User: A phenylalanine on one of the target's helices, two places before a loop arginine, marks the site in question. The target is a DUF4440 domain-containing protein from Pseudomonadota, and the binder is a 71-residue minibinder.

Target sequence: MHEDERQIRDLVESWFSASKSGDFVKILDLIAEDAIFSVTGQPPFGKNAFAAGLQFLRGVAVDGSYEIAEIKVLGDWAFMRNAVRVTMTPPGGAEKRMRGHTLTILRKDEGRWRVARDSNVMGEI

Starting binder: SSDYEGMTEEEAEARLRRVEEARDEFRRQLEEAERSGASPRRIRKLRDLVSRLEKEVSSLREYIRQLRAAR

Predicted complex (target, then binder):
Amino acid sequence: MHEDERQIRDLVESWFSASKSGDFVKILDLIAEDAIFSVTGQPPFGKNAFAAGLQFLRGVAVDGSYEIAEIKVLGDWAFMRNAVRVTMTPPGGAEKRMRGHTLTILRKDEGRWRVARDSNVMGEI
Amino acid sequence: SSDYEGMTEEEAEARLRRVEEARDEFRRQLEEAERSGASPRRIRKLRDLVSRLEKEVSSLREYIRQLRAAR
């Protein structure tokens, strides 16, 4: 396994671990300053709007799993396809199960890989 | 820049409220981190995040002003 691919796999693990622990500052550190996100039903949004969205997860129990289908490294750029399952349980509320797929573009800046572009399709199960 | 192009006034106002709420929450976290003597690295990350969110608030307010003026 190439060192860059290992680092990208570590990034995904860090993302899920930080999500489970509610460490939003750590999640944001995995995202490039010029990142753009695309999800159904919203205009594209950047890192600051992503950070704002994380506030809705305060106090929500988050668990999940992933299966990385593909990683391709092209110098300081990479793309990844990931199958993701997420369980979210609000305080005192019903568990919500989501699954979907992501296409993520990553960039290596100063020796560190970060999410630069992410498109995801998630649906409630 | 044109990061907001295509947003309606209603969409931009909703995003502004969400970004303002996040800025306020991370300001509280920064104040607590400074008071409790958190690591310099964590304090710097929180300061940078608050600064970026403050800039986003300013940009959204300007964009909304432009949308309103065009009507």
């Amino acid at each position: 396994m190439h060192e860059d691919e290992r680092q990208i796999r570590d990034l995904v693990e860090s993302w899920f671990s930080a999500s489970k622990s509610g460490d939003f500052v750590k999640i944001l550190d995995l995202i490039a300053e010029d990142a753009i996100f695309s999800v159904t039903g919203q205009p594209p949004f950047g890192k600051n709007a992503f950070a704002a969205g994380l506030q809705f997860l305060r106090g929500v129990a988050v668990d999940g799993s992933y299966e990385i289908a593909e990683i391709k490294v092209l110098g300081d750029w990479a793309f990844m396809r990931n199958a993701v399952r997420v369980t979210m349980t609000p305080p005192g509320g019903a568990e919500k199960r989501m699954r979907g797929h992501t296409l993520t573009i990553l960039r290596k800046d100063e020796g560190r890989w970060r999410v630069a572009r992410d498109s995801n399709v998630m649906g409630e199960i | 820049s044109s990061d907001y192009e295509g947003m309606t006034e209603e969409e931009a106002e909703a995003r502004l409220r969400r970004v303002e709420e996040a800025r306020d929450e991370f300001r509280r976290q920064l104040e607590e981190a400074e008071r409790s003597g958190a690591s310099p690295r964590r304090i710097r990350k929180l300061r940078d995040l608050v600064s970026r969110l403050e800039k986003e608030v300013s940009s959204l307010r300007e964009y909304i002003r432009q949308l309103r003026a065009a009507r």

What is the evidence for each mutation?

Expert: The target–binder complexes are computed models, and every binding outcome is a prediction drawn from them, with nothing measured. Each round mutates the best binder so far, the working design, and is compared with it.

User: Would the binder bind better or worse after E56→H, in its second helix?

Expert: Worse, by prediction. A negative side chain gives way to a mostly neutral ring, but neither version settles reliably on the target, so no contacts explain the drop. The starting binder remains the working design.

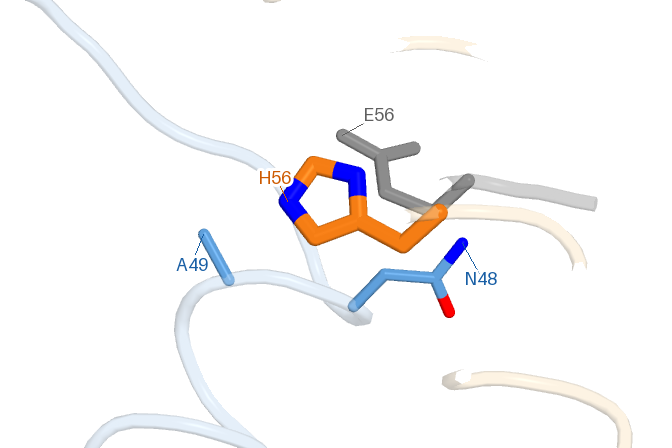
Binder mutation E56→H near target N48 and A49, with the old side chain gray, the new one orange and target residues blue. In every panel, a dashed line is a polar contact in that particular model; the text counts only contacts that most of the models share.

User: Does R15→K, in the first helix, cost us anything in binding?

Expert: No, it brings a large predicted gain and is kept. The binder now takes a defined position on the target. Yet the lysine retains the positive charge and makes no consistent target contact, so the reason is unclear.

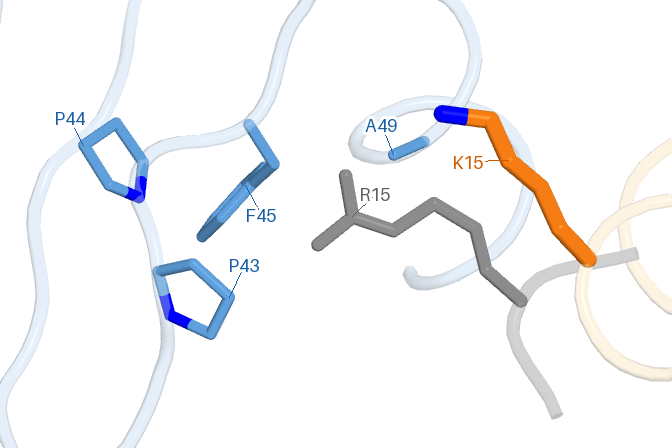
Binder mutation R15→K with target P43, P44, F45 and A49.

User: What verdict would you give K15→F, F26→Y and R52→S together?

Expert: Favourable; predicted binding goes up, and all three carry forward. Binder F15 now rests against target A49. Binder Y26 keeps the old ring's contacts with target V25 and L28, loses F24, and adds packing and a hydrogen bond with Q55, plausibly suiting a patch that is part greasy, part polar.

On the second helix, binder S52 gives up arginine's contacts with target E33 and K47, including the E33 salt bridge, but still hydrogen-bonds to target N48 and adds a backbone bond to it. Elsewhere, binder R18 gains target F56, while binder E56 stops packing against target N48. No single mutation can take the credit.

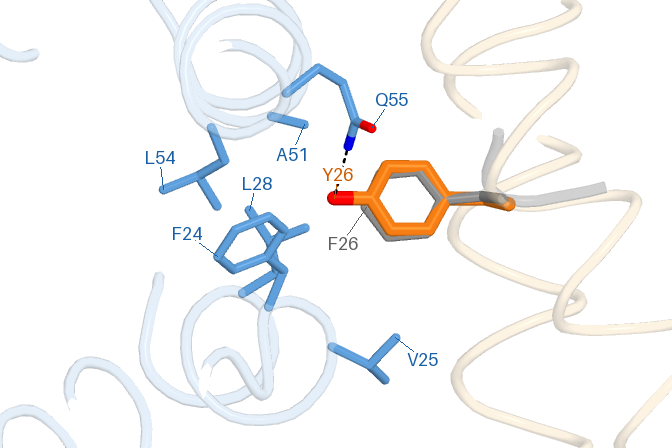
Binder mutation F26→Y among target F24, V25, L28 and Q55.

User: Is binding better or worse after E25→M, Y26→H and K45→A?

Expert: Far worse in the model, with no dependable binding position, so the set is dropped. It removes the salt bridges from binder E25 to target R58 and binder K45 to target D29, and shrinks the binder's ring at 26. Any of these losses could contribute.

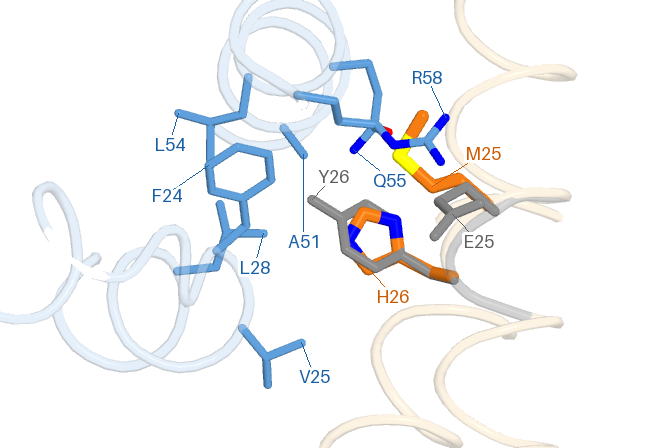
Binder mutations Y26→H and E25→M, overlaid on the earlier pose near target V25, L28, Q55 and R58.

User: Does L49→M, in the second helix, cost any binding?

Expert: Yes, predicted binding falls, so leucine stays. Methionine keeps the contact with target L28 and also reaches A51, but binder Y26 loses target V25. The longer, more flexible chain may disturb neighbouring packing.

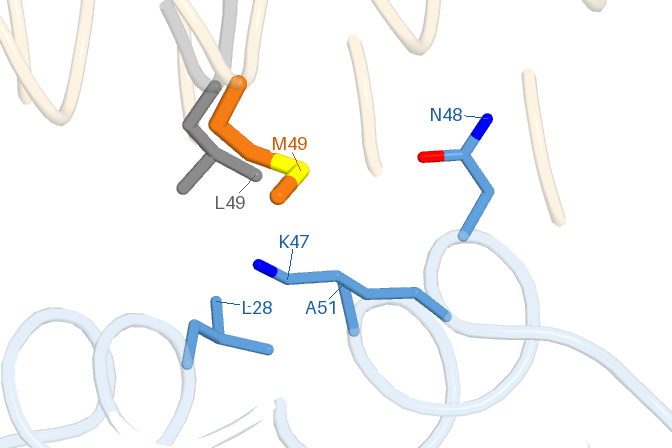
Binder mutation L49→M beside target L28 and A51.

User: What is your verdict on F15→I, E25→P and E56→Q?

Expert: Strongly unfavourable; predicted binding is far worse, the binder has no reliable placement, and the set is discarded. In the working design, binder F15 packs against target A49, binder E25 pairs with target R58, and binder E56 hydrogen-bonds to target N48. Proline may distort the first helix, though its effect is not isolated.

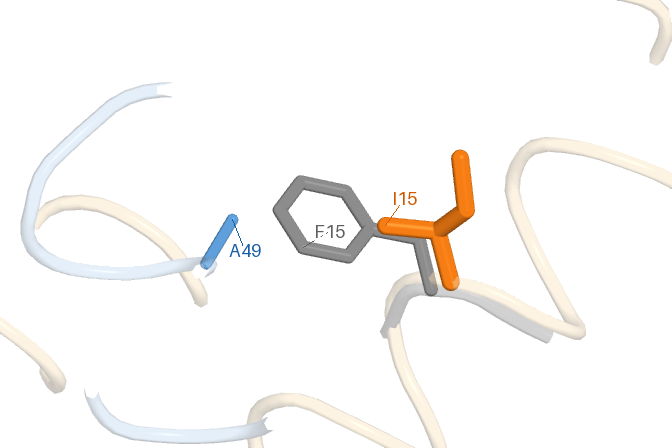
Binder mutation F15→I, overlaid on the earlier pose beside target A49.

User: Would it bind better or worse with R42→N?

Expert: Worse; modelled binding goes down, and arginine stays. Binder R42, on the second helix, forms a salt bridge with D23 in a target loop, whereas the short, neutral asparagine only grazes target V25. Losing that charge pair is the likely cost.

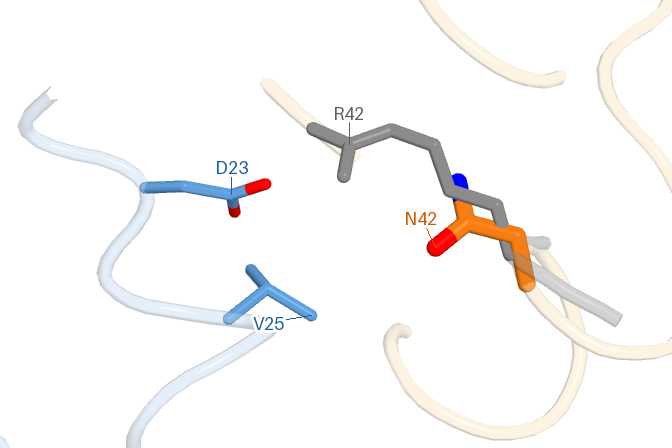
Binder mutation R42→N with target D23 and V25.

User: Do E21→N and L30→Y cost us anything?

Expert: No, predicted binding improves, and both join the working design. Neither first-helix position holds a lasting target contact before or after, and binder Y26 even loses its packing against target V25. The contacts leave this gain unexplained.

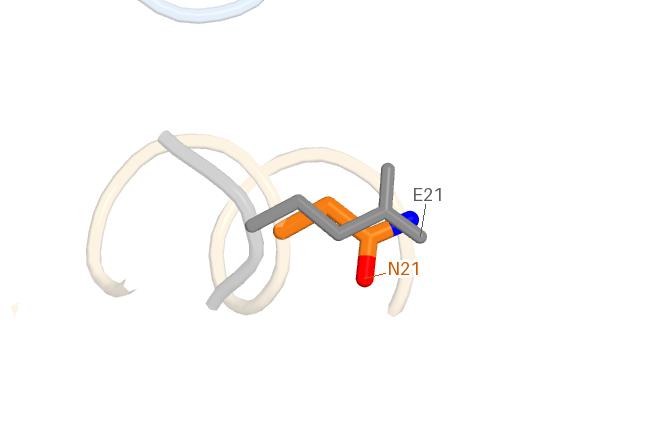
Binder mutation E21→N, with no target residue near enough to draw.

User: How would you judge F15→Y, Y26→F and R42→H?

Expert: Unfavourably; modelled binding falls, and none is kept. Binder Y15 still meets target A49. Binder F26 lies against target F24, V25 and L28, without tyrosine's hydrogen bonds to target Q55 and the A51 backbone. Binder H42 touches target V25 but lacks the bridge to D23. Those missing polar links probably outweigh the new packing, which includes binder A22 against target Q55.

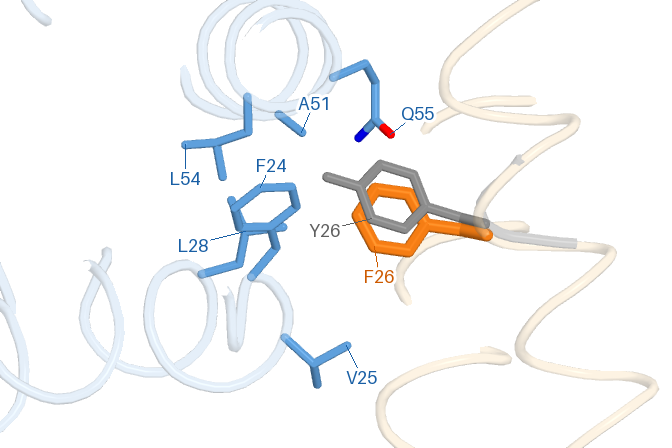
Binder mutation Y26→F among target F24, V25, L28, A51 and Q55.

User: Better or worse after K45→T, in the second helix?

Expert: Better; computed binding rises, and threonine is adopted. It preserves packing against target V25 and D29 and replaces the salt bridge to D29 with a hydrogen bond. It also removes a positive charge near target R112, while binder R42 gains contact with target V25. Relief of repulsion, with D29 still engaged, is a reasonable explanation.

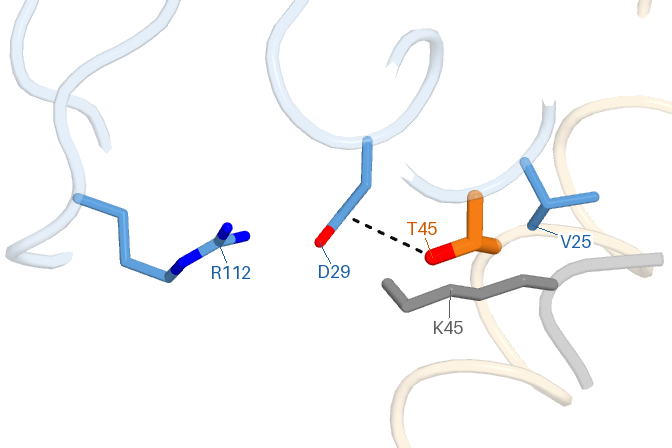
Binder mutation K45→T with target V25, D29 and R112.

User: Is there a binding cost to Q29→E, in the first helix?

Expert: No cost; predicted binding is similar, and glutamine stays. It only brushes target V25, whereas glutamate forms a salt bridge with target R58. However, binder E25 loses its own bridge to that arginine, and binder R28 no longer sits near it. One charge pair seems simply to replace another.

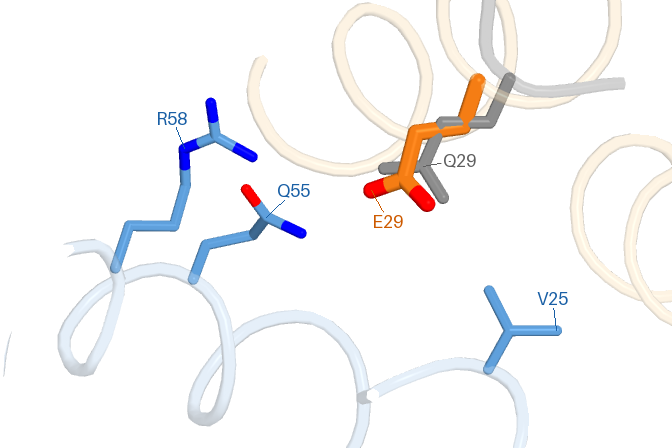
Binder mutation Q29→E near target V25, Q55 and R58.

User: What verdict does S52→Y get?

Expert: Unfavourable; the predicted loss is large, and serine is retained. Binder S52 hydrogen-bonds to target N48, while the tyrosine variant finds no convincing position on the target. The bulky ring probably cannot fit such a close approach.

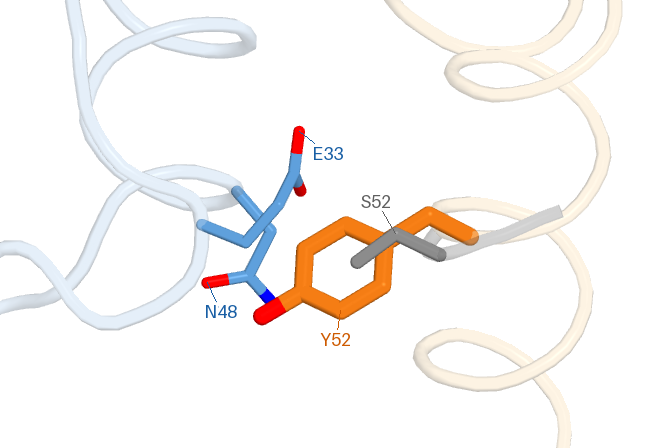
Binder mutation S52→Y beside target E33 and N48.

User: Would the binder bind better or worse after S2→M?

Expert: Neither; expected binding is flat, and the working design stands. This binder loop position has no persistent target contact with either side chain, so the extra hydrophobic surface apparently goes unused.

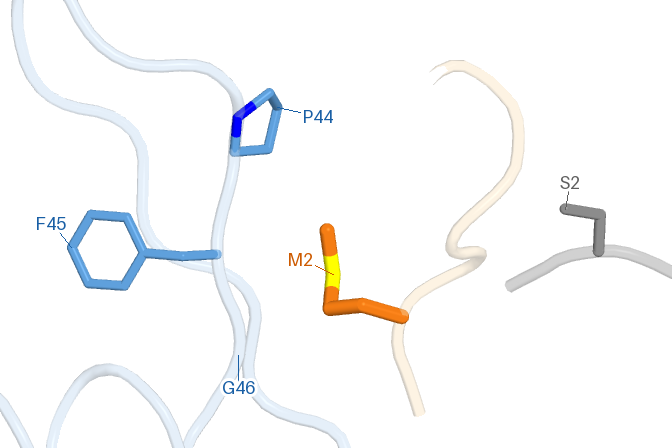
Binder mutation S2→M near target P44, F45 and G46, with the old binder overlaid on the new pose.

User: Does E25→A cost anything in binding to the target?

Expert: No, binding is predicted to be about the same, and glutamate stays. Alanine loses the salt bridge to target R58 and reduces packing against Q55 to a light touch. That bridge appears dispensable, perhaps because water competes well for these charges.

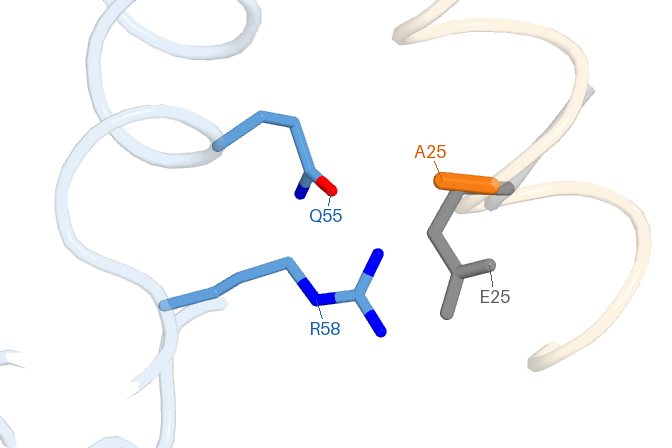
Binder mutation E25→A with target Q55 and R58.

User: What is the verdict on R18→D and Q29→E together?

Expert: Neutral; modelled binding holds, and neither is adopted. Binder position 18 packs against target F56 with either charge, suggesting that charge matters little there. This time binder E29 merely skims target V25, as glutamine does, so its earlier salt bridge is not a consistent feature.

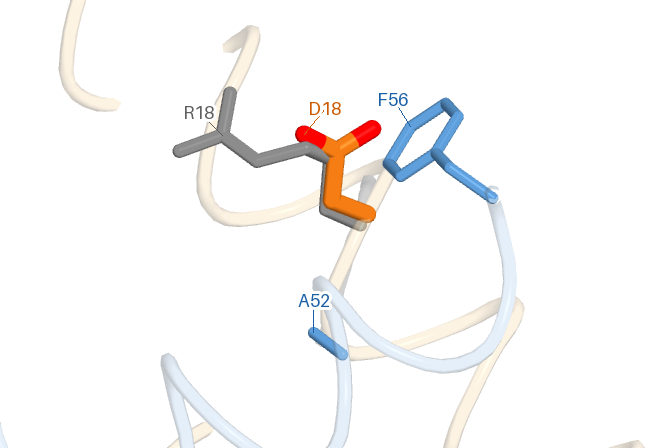
Binder mutation R18→D beside target A52 and F56.

User: Does the binder do better or worse with S52→T?

Expert: Worse; predicted binding declines, and serine stays. The hydrogen bonds to target N48 survive, so the contacts alone do not explain it. Crowding by the added methyl group would fit the larger loss with tyrosine.

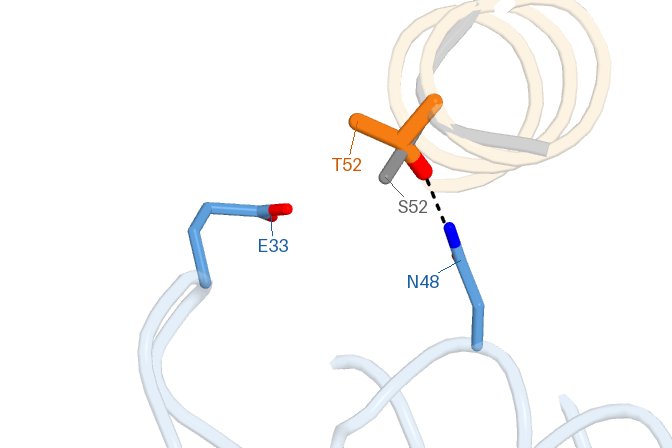
Binder mutation S52→T with target E33 and N48.

User: Do R41→K and L53→F cost us any binding?

Expert: Yes, a great deal, by prediction, and both are dropped. Binder K41 touches target D29 without arginine's salt bridge and remains near the positive target R112. Binder F53 keeps target N48 and adds A51. Meanwhile binder F15, R18 and E25 lose their packing against target A49, F56 and Q55, respectively. These second-helix mutations may tilt the first helix away.

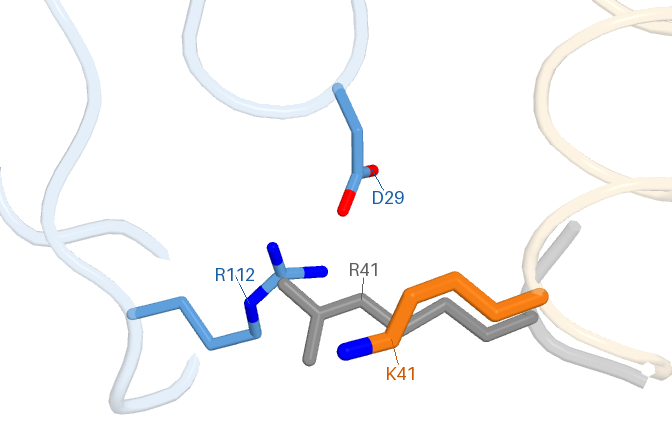
Binder mutation R41→K near target D29 and R112.

User: What verdict would you give R18→L, R42→P and L53→P?

Expert: Unfavourable; predicted binding falls steeply, with no trustworthy docking, so the working design is unchanged. The original side chains reach target F56, D23, V25 and N48. Proline lacks the backbone hydrogen that a helix needs, so two of them probably disrupt the binder's second helix, though the three effects cannot be separated.

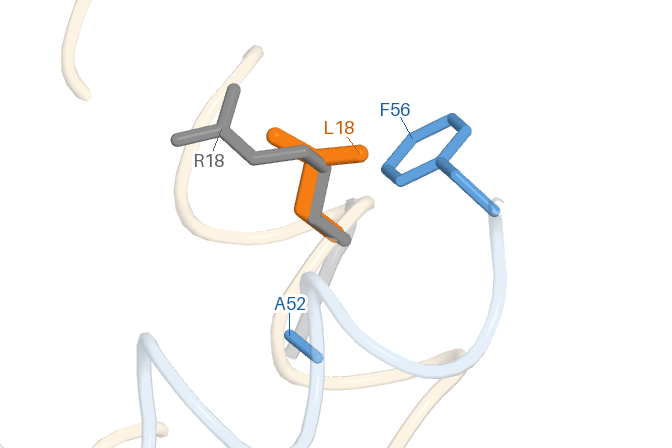
Binder mutation R18→L, overlaid on the earlier pose by target A52 and F56.

User: Would it bind better or worse after Y26→R?

Expert: Far worse; computed binding drops sharply, and no settled complex emerges. Tyrosine stays. It packs against target V25, L28, A51 and Q55, and hydrogen-bonds to Q55 and the A51 backbone. A flexible, charged arginine probably suits that largely nonpolar patch poorly.

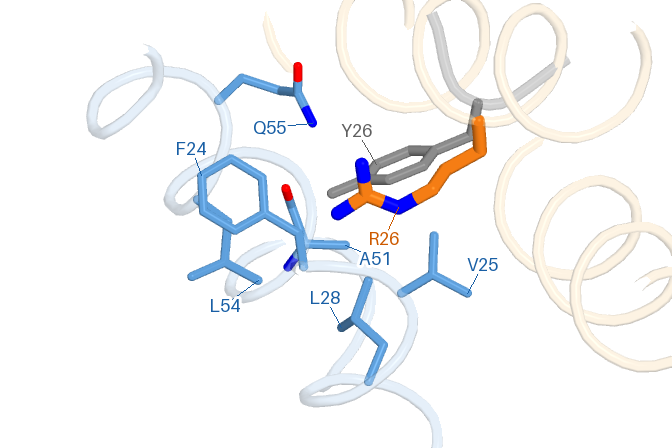
Binder mutation Y26→R, overlaid on the earlier pose among target V25, L28, A51 and Q55.

User: Which design comes out best overall?

Expert: The one carrying R15→F, E21→N, F26→Y, L30→Y, K45→T and R52→S. It is predicted to bind far better than the start, with a confidently modelled interface.

Final binder: SSDYEGMTEEEAEAFLRRVENARDEYRRQYEEAERSGASPRRIRTLRDLVSSLEKEVSSLREYIRQLRAAR

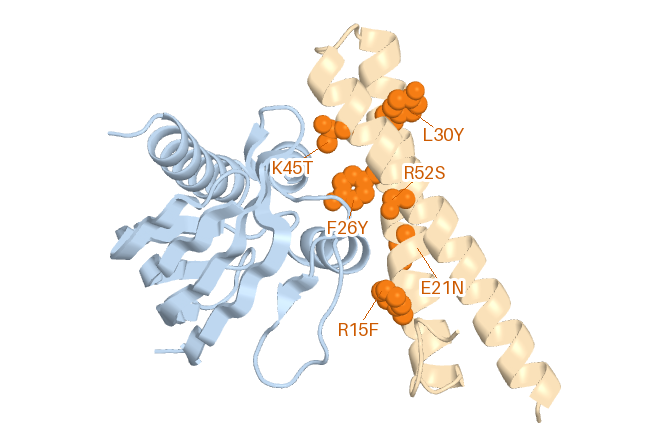
The whole final complex, with the target pale blue, the binder pale orange and side chains that differ from the start as orange spheres.

User: So what does this target want from a binder?

Expert: The predictions favour a hydrophobic centre ringed by polar contacts. Binder Y26, L46 and L49 cover the patch around target V25 and L28, with tyrosine supplying both a ring and hydrogen bonds. Binder F15, R18 and A22 extend the packing to target A49, F56 and A52, respectively.

At the acidic edge, they favour binder arginines at 41 and 42, paired with target D29 and D23, and a neutral threonine at binder 45, where lysine sits close to target R112. Target N48 is best met by a small serine at binder 52, supported by binder L53 and E56. Charge at binder 18, 25 and 29 appears negotiable.

The models argue against enlarging binder S52, or replacing binder Y26 with arginine, R42 with asparagine or L49 with methionine. Helical prolines also look best avoided, although that evidence comes only from combined mutations.